# Tuning an antibody against ribosomal protein uL13

The target is archaeal large ribosomal subunit protein uL13: MTEKIIIDAEGGVMGRIAAFAAKQALFGKEVVIVNCEHAAITGSPRRIIEGYQQKRGRGGTAQRGPYFPKSPERVMKRTVRGMLSHTQFRGRAAFKRVICYDAVPAEYQASKKTSMKREIKTKSINLARLSREL

The starting binder is an antibody Fv: VH: EVQLVESGGGLVQPGGSLRLSCAASGYTFGDYYLNWVRQAPGKGLEWVGDIDPDIDVTNYNQNFKDRFTISRDKSKNTAYLQMNSLRAEDTAVYYCAREVTIGGPLIYFDYWGQGTLVTVSS VL: DIQMTQSPSSLSASVGDRVTITCRASESISYGGNNYLNWFQQKPGKAPKLLIYSTSSLQSGVPSRFSGSGSGTDFTLTISSLQPEDFATYYCHQLGDGQVAFGQGTKVEIK

Here is the predicted structure of the unmutated complex.
Amino acid sequence: MTEKIIIDAEGGVMGRIAAFAAKQALFGKEVVIVNCEHAAITGSPRRIIEGYQQKRGRGGTAQRGPYFPKSPERVMKRTVRGMLSHTQFRGRAAFKRVICYDAVPAEYQASKKTSMKREIKTKSINLARLSREL
Amino acid sequence: EVQLVESGGGLVQPGGSLRLSCAASGYTFGDYYLNWVRQAPGKGLEWVGDIDPDIDVTNYNQNFKDRFTISRDKSKNTAYLQMNSLRAEDTAVYYCAREVTIGGPLIYFDYWGQGTLVTVSS
Amino acid sequence: DIQMTQSPSSLSASVGDRVTITCRASESISYGGNNYLNWFQQKPGKAPKLLIYSTSSLQSGVPSRFSGSGSGTDFTLTISSLQPEDFATYYCHQLGDGQVAFGQGTKVEIK
């Protein structure tokens, strides 16, 4: 089954979106996540920024500097990867089915999108702001 | 208090159709996936499929090959299992169960309904 | 497909005995570097009831005589001192490749 789901991340909670995407990819669906820059992490912005800065202080891959990414689409995709760290081909295949974008690319402007937007009544920070602080 | 109540089971002839309902209460309906799991007499548990009630996204056990459809009505806090082209091997108790995700795509079912019996017999 | 195989299929034990049930996955399953295997109890005529989630976390309201352990492909449910109310069938479960996988069950009978 090659079903495709296009998620509009605007106003949604990043962890929830990533968990949804990882689950759907494990079921064989292709998942495209747009507007990642507008997704939110709930909680104290200070604690969140400090936590991500700590992650960036760890060693990077052999090909890069800090291991943890800065851009919103890469932060989202890294979060999805963390939920798919299955050691077998199944987890790697699922990860390849997930594609993330900071905004909405031209090819998806007219596409039907599924919103995961929710009212966030607590403190939060969006990925665009987090990226600027890293 | 979380409650899940299945209904709609009964006796049906092979080739027939039946719609099961799972009425949910005691929590925000759209915040948790709902799953259908069945158990044939004397047998183990078999996953049928799930639904994200907030955004109406479903997944199915491929063994059912489009015979079963999961849907929901948010205004009634109810999920449905539409079963078509029923066979004798579909005889089972059908449960709905609330799914919890911890730290990623981990799923486990923290609340189950009492089940509704479907009997497919001539 | 990931297959979950429980051992033994059934057992008989006396009240007070230590009971061990194993669950083996046909291949290692992990998400986020963790193994997320769950255990359910089902008494005759009743719905399943969650006992253990995420390998070793005890569900609220479940007696402390129940414990879970394991990693990789091998997982264990232990009842440290079997009680009369523990007569039931026990199932393991986790998300497999493209579907939810359940073990075939282990029936525990009280002598």

The site combines helical residues, including Phe20, Lys23, Gln24, Leu26, Phe27 and Arg90, with loop residues such as Lys29 and Arg118, mixing greasy surfaces with positive charges. Every structure and binding effect here is predicted, and nothing is measured.

Binder residues are marked HC (heavy chain) or LC (light chain), and unmarked residues belong to the target. Numbering is sequential along each chain. Each mutant is built on and compared with the current lead, initially the starting design.

## 1. HC p.Val57Ile + HC p.Asn59Asp

Problem: In CDR-H2, HC Val57 rests against Phe20, while HC Asn59 touches Phe27 and hydrogen-bonds to Gln24 and Lys29. What do extra bulk and charge do?

Solution: The mutant underperforms badly in silico. It cannot be placed reliably on the target, so contacts offer no explanation.

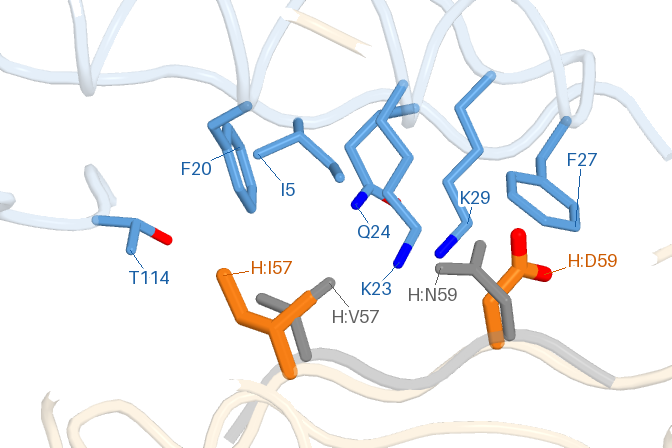
HC p.Val57Ile + HC p.Asn59Asp overlaid on the lead's pose near Phe20, Gln24, Phe27 and Lys29, with old side chains gray, new ones orange and target residues blue. Only one of the repeated predictions is pictured each time, with dashes for its possible hydrogen bonds; the description keeps to bonds found in a majority of the models.

## 2. HC p.Asp31Asn + HC p.Thr58Gln

Problem: HC Asp31 (CDR-H1) salt-bridges Arg118, and the backbone of HC Thr58 (CDR-H2) hydrogen-bonds to Lys29. How do two amides compare?

Solution: This pair outperforms in silico and becomes the current lead. HC Asn31 only grazes Arg118, and HC Gln58 keeps the backbone bond. Elsewhere, LC Tyr31 loses its packing against Leu26, but a new salt bridge from HC Asp54 to Arg16 may outweigh the losses.

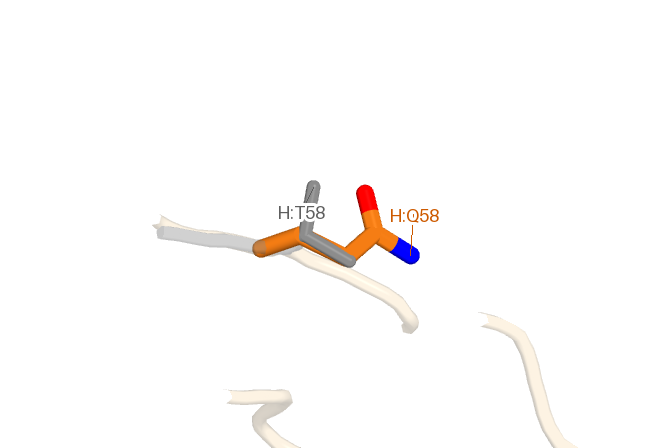
HC p.Thr58Gln, with no target residue near enough to draw.

## 3. HC p.Gly30Tyr + HC p.Tyr33Pro

Problem: In CDR-H1, HC Gly30 skims Arg16 and Arg118, while HC Tyr33 lies against Lys23 and hydrogen-bonds to Gln24. What if the loop's aromatic ring moves?

Solution: The mutant outperforms computationally, and both mutations carry forward. HC Tyr30 leans on Arg118, while HC Pro33 hardly reaches Lys23. New contacts elsewhere (HC Asp52 with Phe20, LC Ser28 with Arg90, LC Tyr31 with Leu26) suggest a resettled interface, although LC Asp97 loses its Arg90 salt bridge.

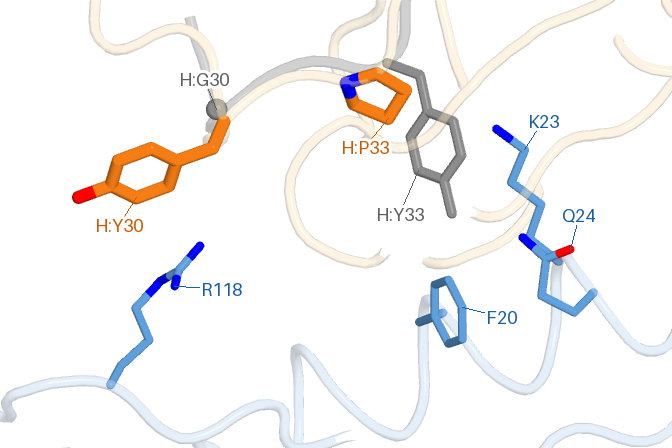
HC p.Gly30Tyr + HC p.Tyr33Pro with Phe20, Lys23, Gln24 and Arg118.

## 4. HC p.Asp52Ser + LC p.Tyr31Gln

Problem: HC Asp52 (CDR-H2) sits against Phe20, and LC Tyr31 (CDR-L1) against Leu26. Do smaller polar residues suit them?

Solution: The prediction is about level, so the lead stays. Both replacements make only glancing contacts, perhaps offset by HC Ile107 settling against Lys23.

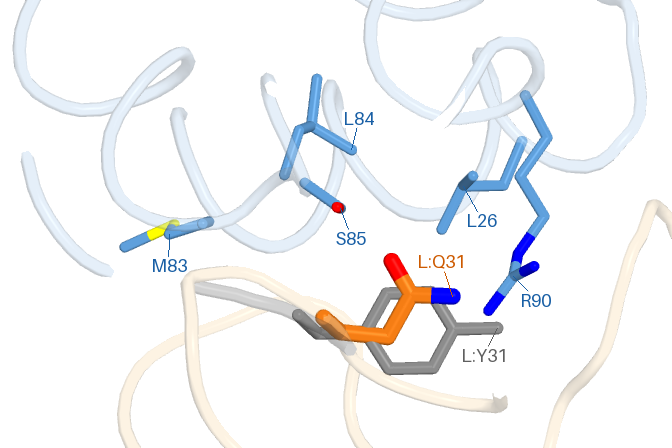
LC p.Tyr31Gln with Leu26, Met83, Leu84, Ser85 and Arg90.

## 5. HC p.Asn31Asp + LC p.Gln99Asp

Problem: HC Asn31 (CDR-H1) grazes Arg118, and LC Gln99 (CDR-L3) grazes Phe27. How does this basic site receive two more acids?

Solution: It is a computational tie, and neither is kept. HC Asp31 regains its Arg118 salt bridge, LC Asp99 stays peripheral, and LC Glu27 loses packing against Arg90. The bridge may add little because water competes for both charges.

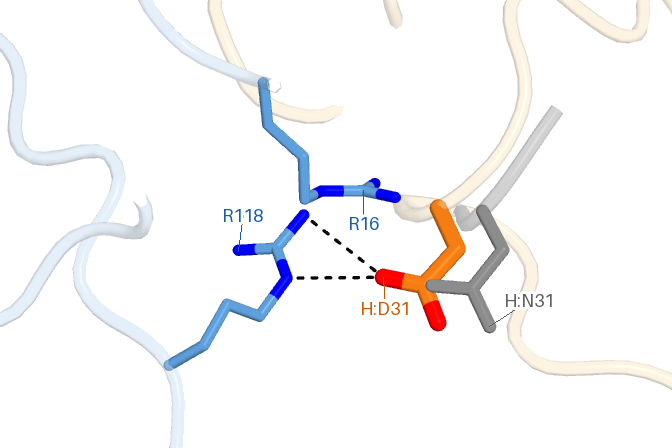
HC p.Asn31Asp with Arg16 and Arg118.

## 6. HC p.Tyr30Phe + HC p.Glu99Gly

Problem: HC Tyr30 (CDR-H1) leans on Arg118, and HC Glu99 (CDR-H3) salt-bridges Lys23. What follows removing a hydroxyl and an acidic side chain?

Solution: In silico, the mutant underperforms. HC Phe30 still meets Arg118, but HC Gly99 makes no lasting contact, and LC Glu27 loses packing against Arg90. The missing Lys23 bridge is the likeliest cause.

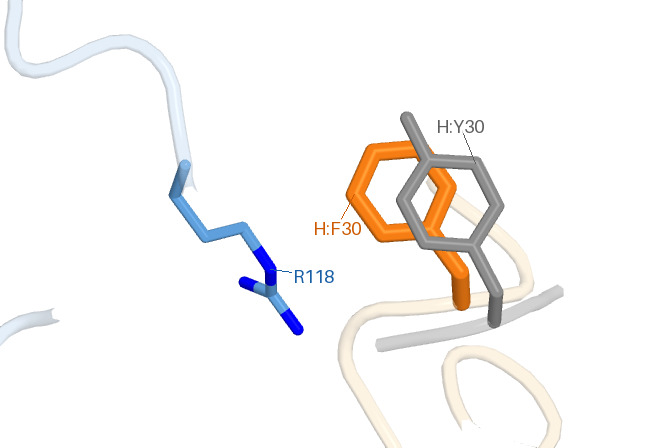
HC p.Tyr30Phe beside Arg118.

## 7. HC p.Ile55Met + HC p.Gly103Arg

Problem: HC Ile55 (CDR-H2) nestles against Phe20, Thr114 and Met116, while HC Gly103 (CDR-H3) has no regular partner. What do longer side chains change?

Solution: The mutant outperforms in silico and takes over as the current lead. HC Met55 keeps the same neighbours, HC Arg103 hydrogen-bonds to the Gly82 backbone, and HC Val57 gains packing against Gln24. Arginine's reach, methionine's flexibility or both could be responsible.

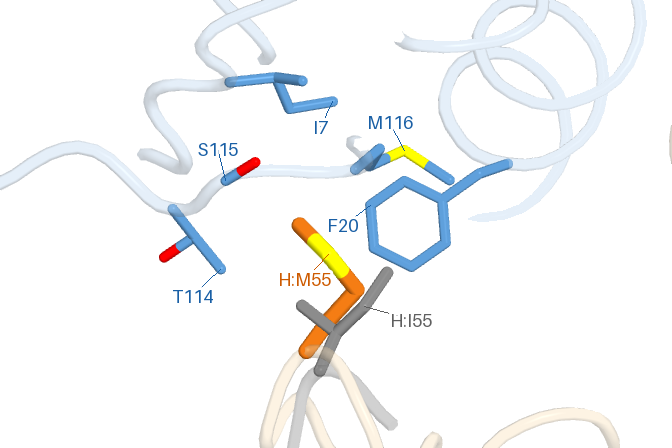
HC p.Ile55Met with Ile7, Phe20, Thr114, Ser115 and Met116.

## 8. HC p.Tyr30Trp + LC p.Glu27Tyr

Problem: HC Tyr30 (CDR-H1) now only brushes Arg118, while LC Glu27 (CDR-L1) salt-bridges Arg90. How do large rings fare beside these arginines?

Solution: Predicted performance hardly moves, and the lead stands. HC Trp30 remains marginal, while LC Tyr27 lies against Arg90, where ring packing may substitute for charge pairing.

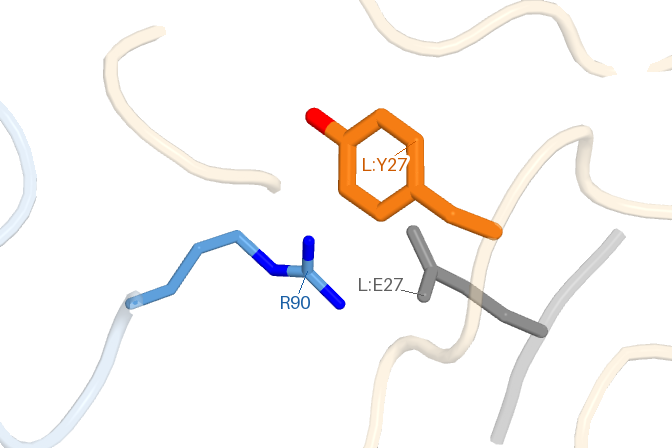
LC p.Glu27Tyr beside Arg90.

## 9. HC p.Val57Ala + HC p.Asn59Ser

Problem: In CDR-H2, HC Val57 now contacts Ile5, Phe20, Gln24 and Lys29, and HC Asn59 hydrogen-bonds to the last two. What if both shrink?

Solution: The mutant underperforms by a wide computed margin. HC Ala57 retains only Phe20, and HC Ser59 rests on Phe27 without the hydrogen bonds. Both are probably too short to reach their other partners.

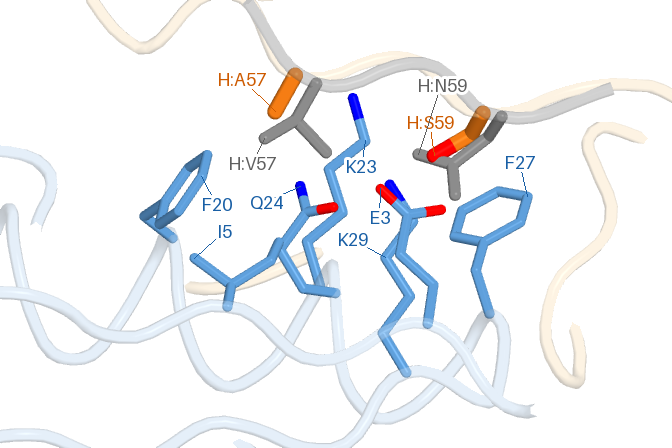
HC p.Val57Ala + HC p.Asn59Ser with Ile5, Phe20, Gln24, Phe27 and Lys29.

## 10. HC p.Asp52Asn + LC p.Tyr31Phe

Problem: HC Asp52 (CDR-H2) meets Phe20, and LC Tyr31 (CDR-L1) meets Leu26. What happens when their shapes stay but a charge and a hydroxyl go?

Solution: This pair severely underperforms in silico. No dependable binding arrangement emerges, and since mutant 4 changes both positions harmlessly in an earlier lead, the cause is unclear.

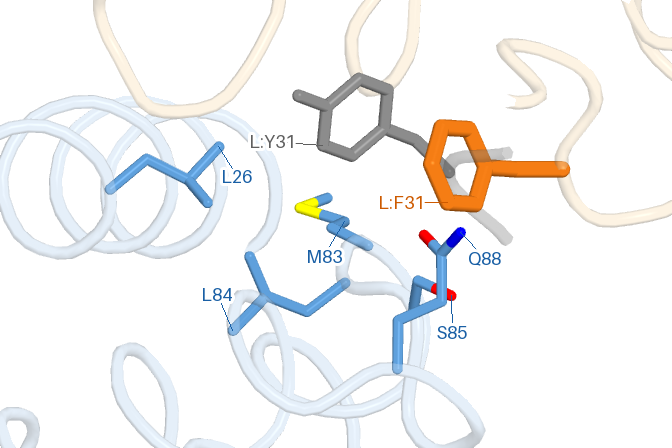
LC p.Tyr31Phe overlaid on the lead's pose near Leu26, Met83, Leu84, Ser85 and Gln88.

## 11. HC p.Asn59Gly + LC p.Tyr31Glu

Problem: HC Asn59 (CDR-H2) engages Gln24, Phe27 and Lys29, while LC Tyr31 (CDR-L1) covers Leu26. How do glycine and an acid compare?

Solution: Computationally, they underperform heavily, and the binder's placement is uncertain. Glycine cannot supply the amide's hydrogen bonds, and glutamate may sit poorly beside greasy Leu26.

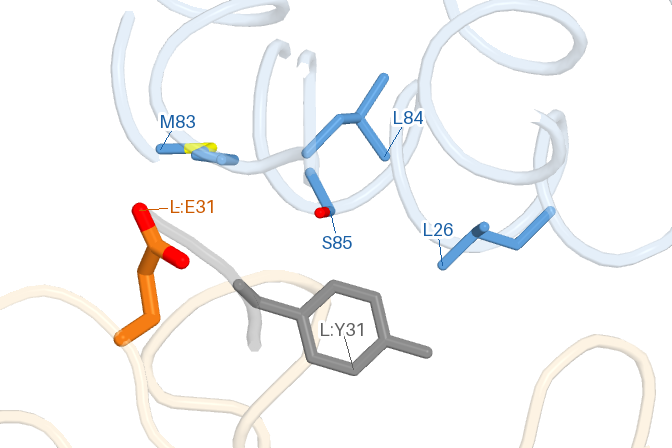
LC p.Tyr31Glu overlaid on the lead's pose near Leu26, Met83, Leu84 and Ser85.

## 12. HC p.Asp52Lys + HC p.Gly104Arg

Problem: HC Asp52 (CDR-H2) adjoins Phe20, and HC Gly104 (CDR-H3) skims Ala19 and Met83. What do two long, basic residues bring?

Solution: The mutant falls far behind in silico, with no trustworthy model of the complex. Crowding or repulsion from this positive site is plausible.

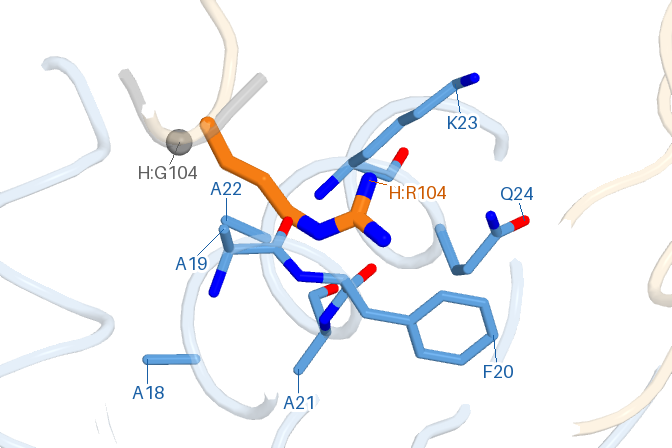
HC p.Gly104Arg overlaid on the lead's pose beside Ala18 through Gln24.

## 13. HC p.Glu99Gln + LC p.Gly98Ile

Problem: HC Glu99 (CDR-H3) pairs with Lys23, while LC Gly98 (CDR-L3) lightly touches Leu26 and Phe27. What comes of trading charge for hydrophobic bulk?

Solution: The trade greatly underperforms in silico. HC Gln99 holds Lys23 by just a hydrogen bond, and LC Ile98 presses on Phe27. HC Arg103 loses its Gly82 bond and HC Val57 its Gln24 packing, so isoleucine may shift the interface, compounding the lost charge.

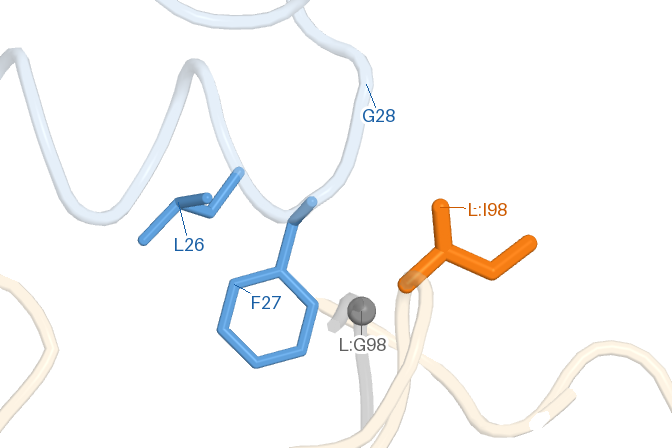
LC p.Gly98Ile with Leu26, Phe27 and Gly28.

## 14. LC p.Glu27Tyr + LC p.Asp97Ile

Problem: In the current lead, LC Glu27 (CDR-L1) and LC Asp97 (CDR-L3) both salt-bridge Arg90. What if neither is charged?

Solution: The mutant roughly matches the lead computationally and is not adopted. Both replacements pack against Arg90, apparently compensating for the bridges, though HC Val57 loses its Gln24 packing.

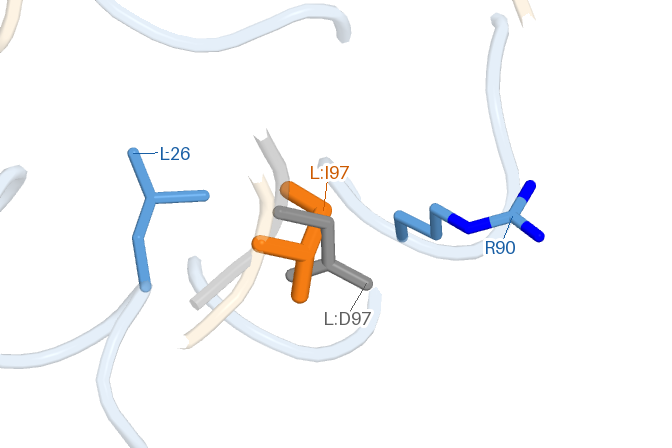
LC p.Asp97Ile with Leu26 and Arg90.

## 15. HC p.Asn31Gly + HC p.Asn59Ala

Problem: HC Asn31 (CDR-H1) brushes Arg16 and Arg118, while HC Asn59 (CDR-H2) bonds to Gln24 and Lys29. What does removing both amides do?

Solution: The result underperforms sharply in silico. HC Gly31 loses touch, and HC Ala59 keeps only Phe27. Nearby CDR-H2 packing loosens, although new contacts form with Ala22 and Arg90. The missing hydrogen bonds probably matter most.

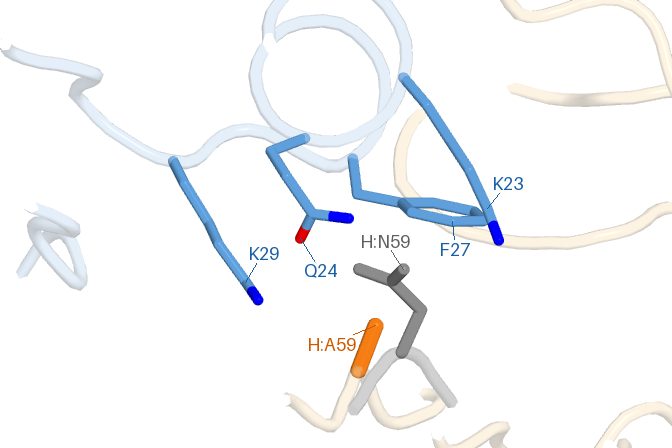
HC p.Asn59Ala with Lys23, Gln24, Phe27 and Lys29.

## 16. HC p.Pro33His + LC p.Gln99Arg

Problem: HC Pro33 (CDR-H1) scarcely reaches Lys23, and LC Gln99 (CDR-L3) only skims Phe27. How do larger residues fare?

Solution: In silico, they underperform by a long way. HC His33 contacts Phe20 and hydrogen-bonds to Lys23, LC Arg99 stays peripheral, and HC Val57 loses its Lys29 packing. These contacts do not explain so large a drop.

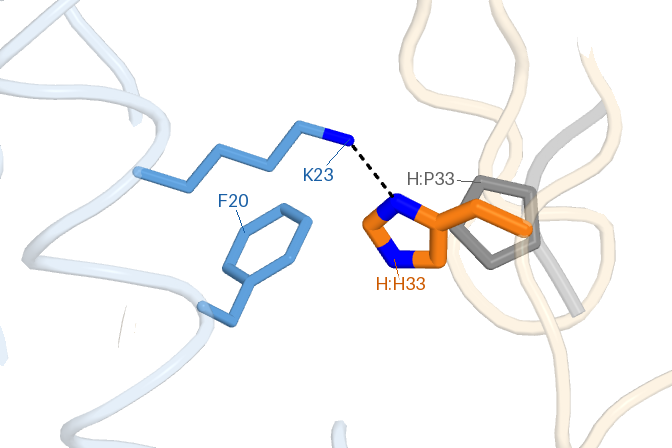
HC p.Pro33His with Phe20 and Lys23.

## 17. HC p.Gln58Thr + HC p.Glu99Asp

Problem: HC Gln58 (CDR-H2) bonds through its backbone to Lys29, and HC Glu99 (CDR-H3) salt-bridges Lys23. What do a restored threonine and a shorter acid do?

Solution: The mutant underperforms computationally. HC Thr58 keeps the backbone bond, but HC Asp99 hardly reaches Lys23, and HC Arg103 loses its Gly82 bond. The acid's length seems to matter along with its charge.

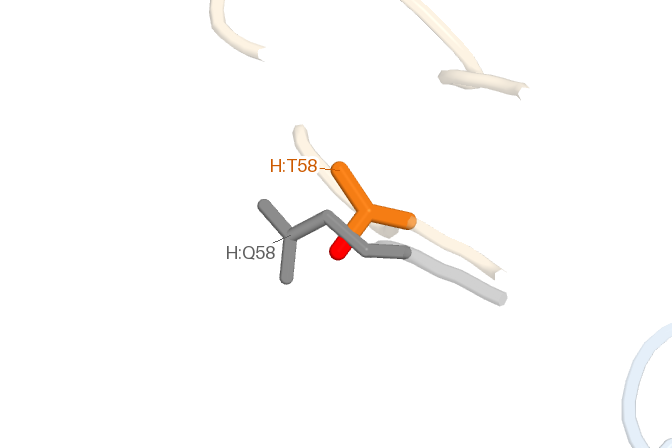
HC p.Gln58Thr, with no target residue near enough to draw.

## What this target wants

The best design is mutant 7, which far outperforms the start in silico: VH: EVQLVESGGGLVQPGGSLRLSCAASGYTFYNYPLNWVRQAPGKGLEWVGDIDPDMDVQNYNQNFKDRFTISRDKSKNTAYLQMNSLRAEDTAVYYCAREVTIRGPLIYFDYWGQGTLVTVSS VL: DIQMTQSPSSLSASVGDRVTITCRASESISYGGNNYLNWFQQKPGKAPKLLIYSTSSLQSGVPSRFSGSGSGTDFTLTISSLQPEDFATYYCHQLGDGQVAFGQGTKVEIK

Its mutations are all on HC: p.Gly30Tyr + p.Asp31Asn + p.Tyr33Pro + p.Ile55Met + p.Thr58Gln + p.Gly103Arg. They arrive in pairs, so none earns individual credit.

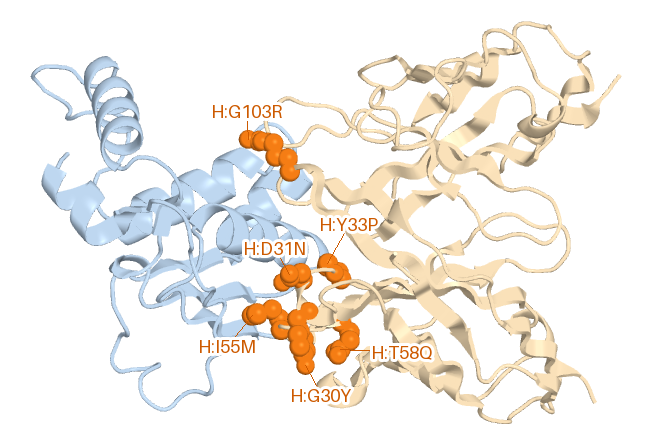
The final complex, with the target pale blue, the binder pale orange and side chains that differ from the start as orange spheres.

The predictions favor a close fit to the stretch from Phe20 to Lys29. That means an amide at HC Asn59 for Gln24 and Lys29, since every mutant replacing it falls far behind. It also means a long acid at HC Glu99, joining HC Asp50 on Lys23. Hydrophobic side chains surround these bonds: HC Met55 and HC Val57 on Phe20, framework HC Trp47 and LC Leu95 on Phe27, and HC Pro105 on Leu26 and Met83. HC Arg103 extends the interface to the Gly82 backbone.

Partners for Arg90 and Arg118 appear more interchangeable, with salt bridges offering no clear advantage. Although paired mutations blur the blame, the predictions argue against shrinking HC Val57, shortening or neutralizing HC Glu99, enlarging HC Pro33 or LC Gly98, and putting positive charge at HC Asp52, HC Gly104 or LC Gln99.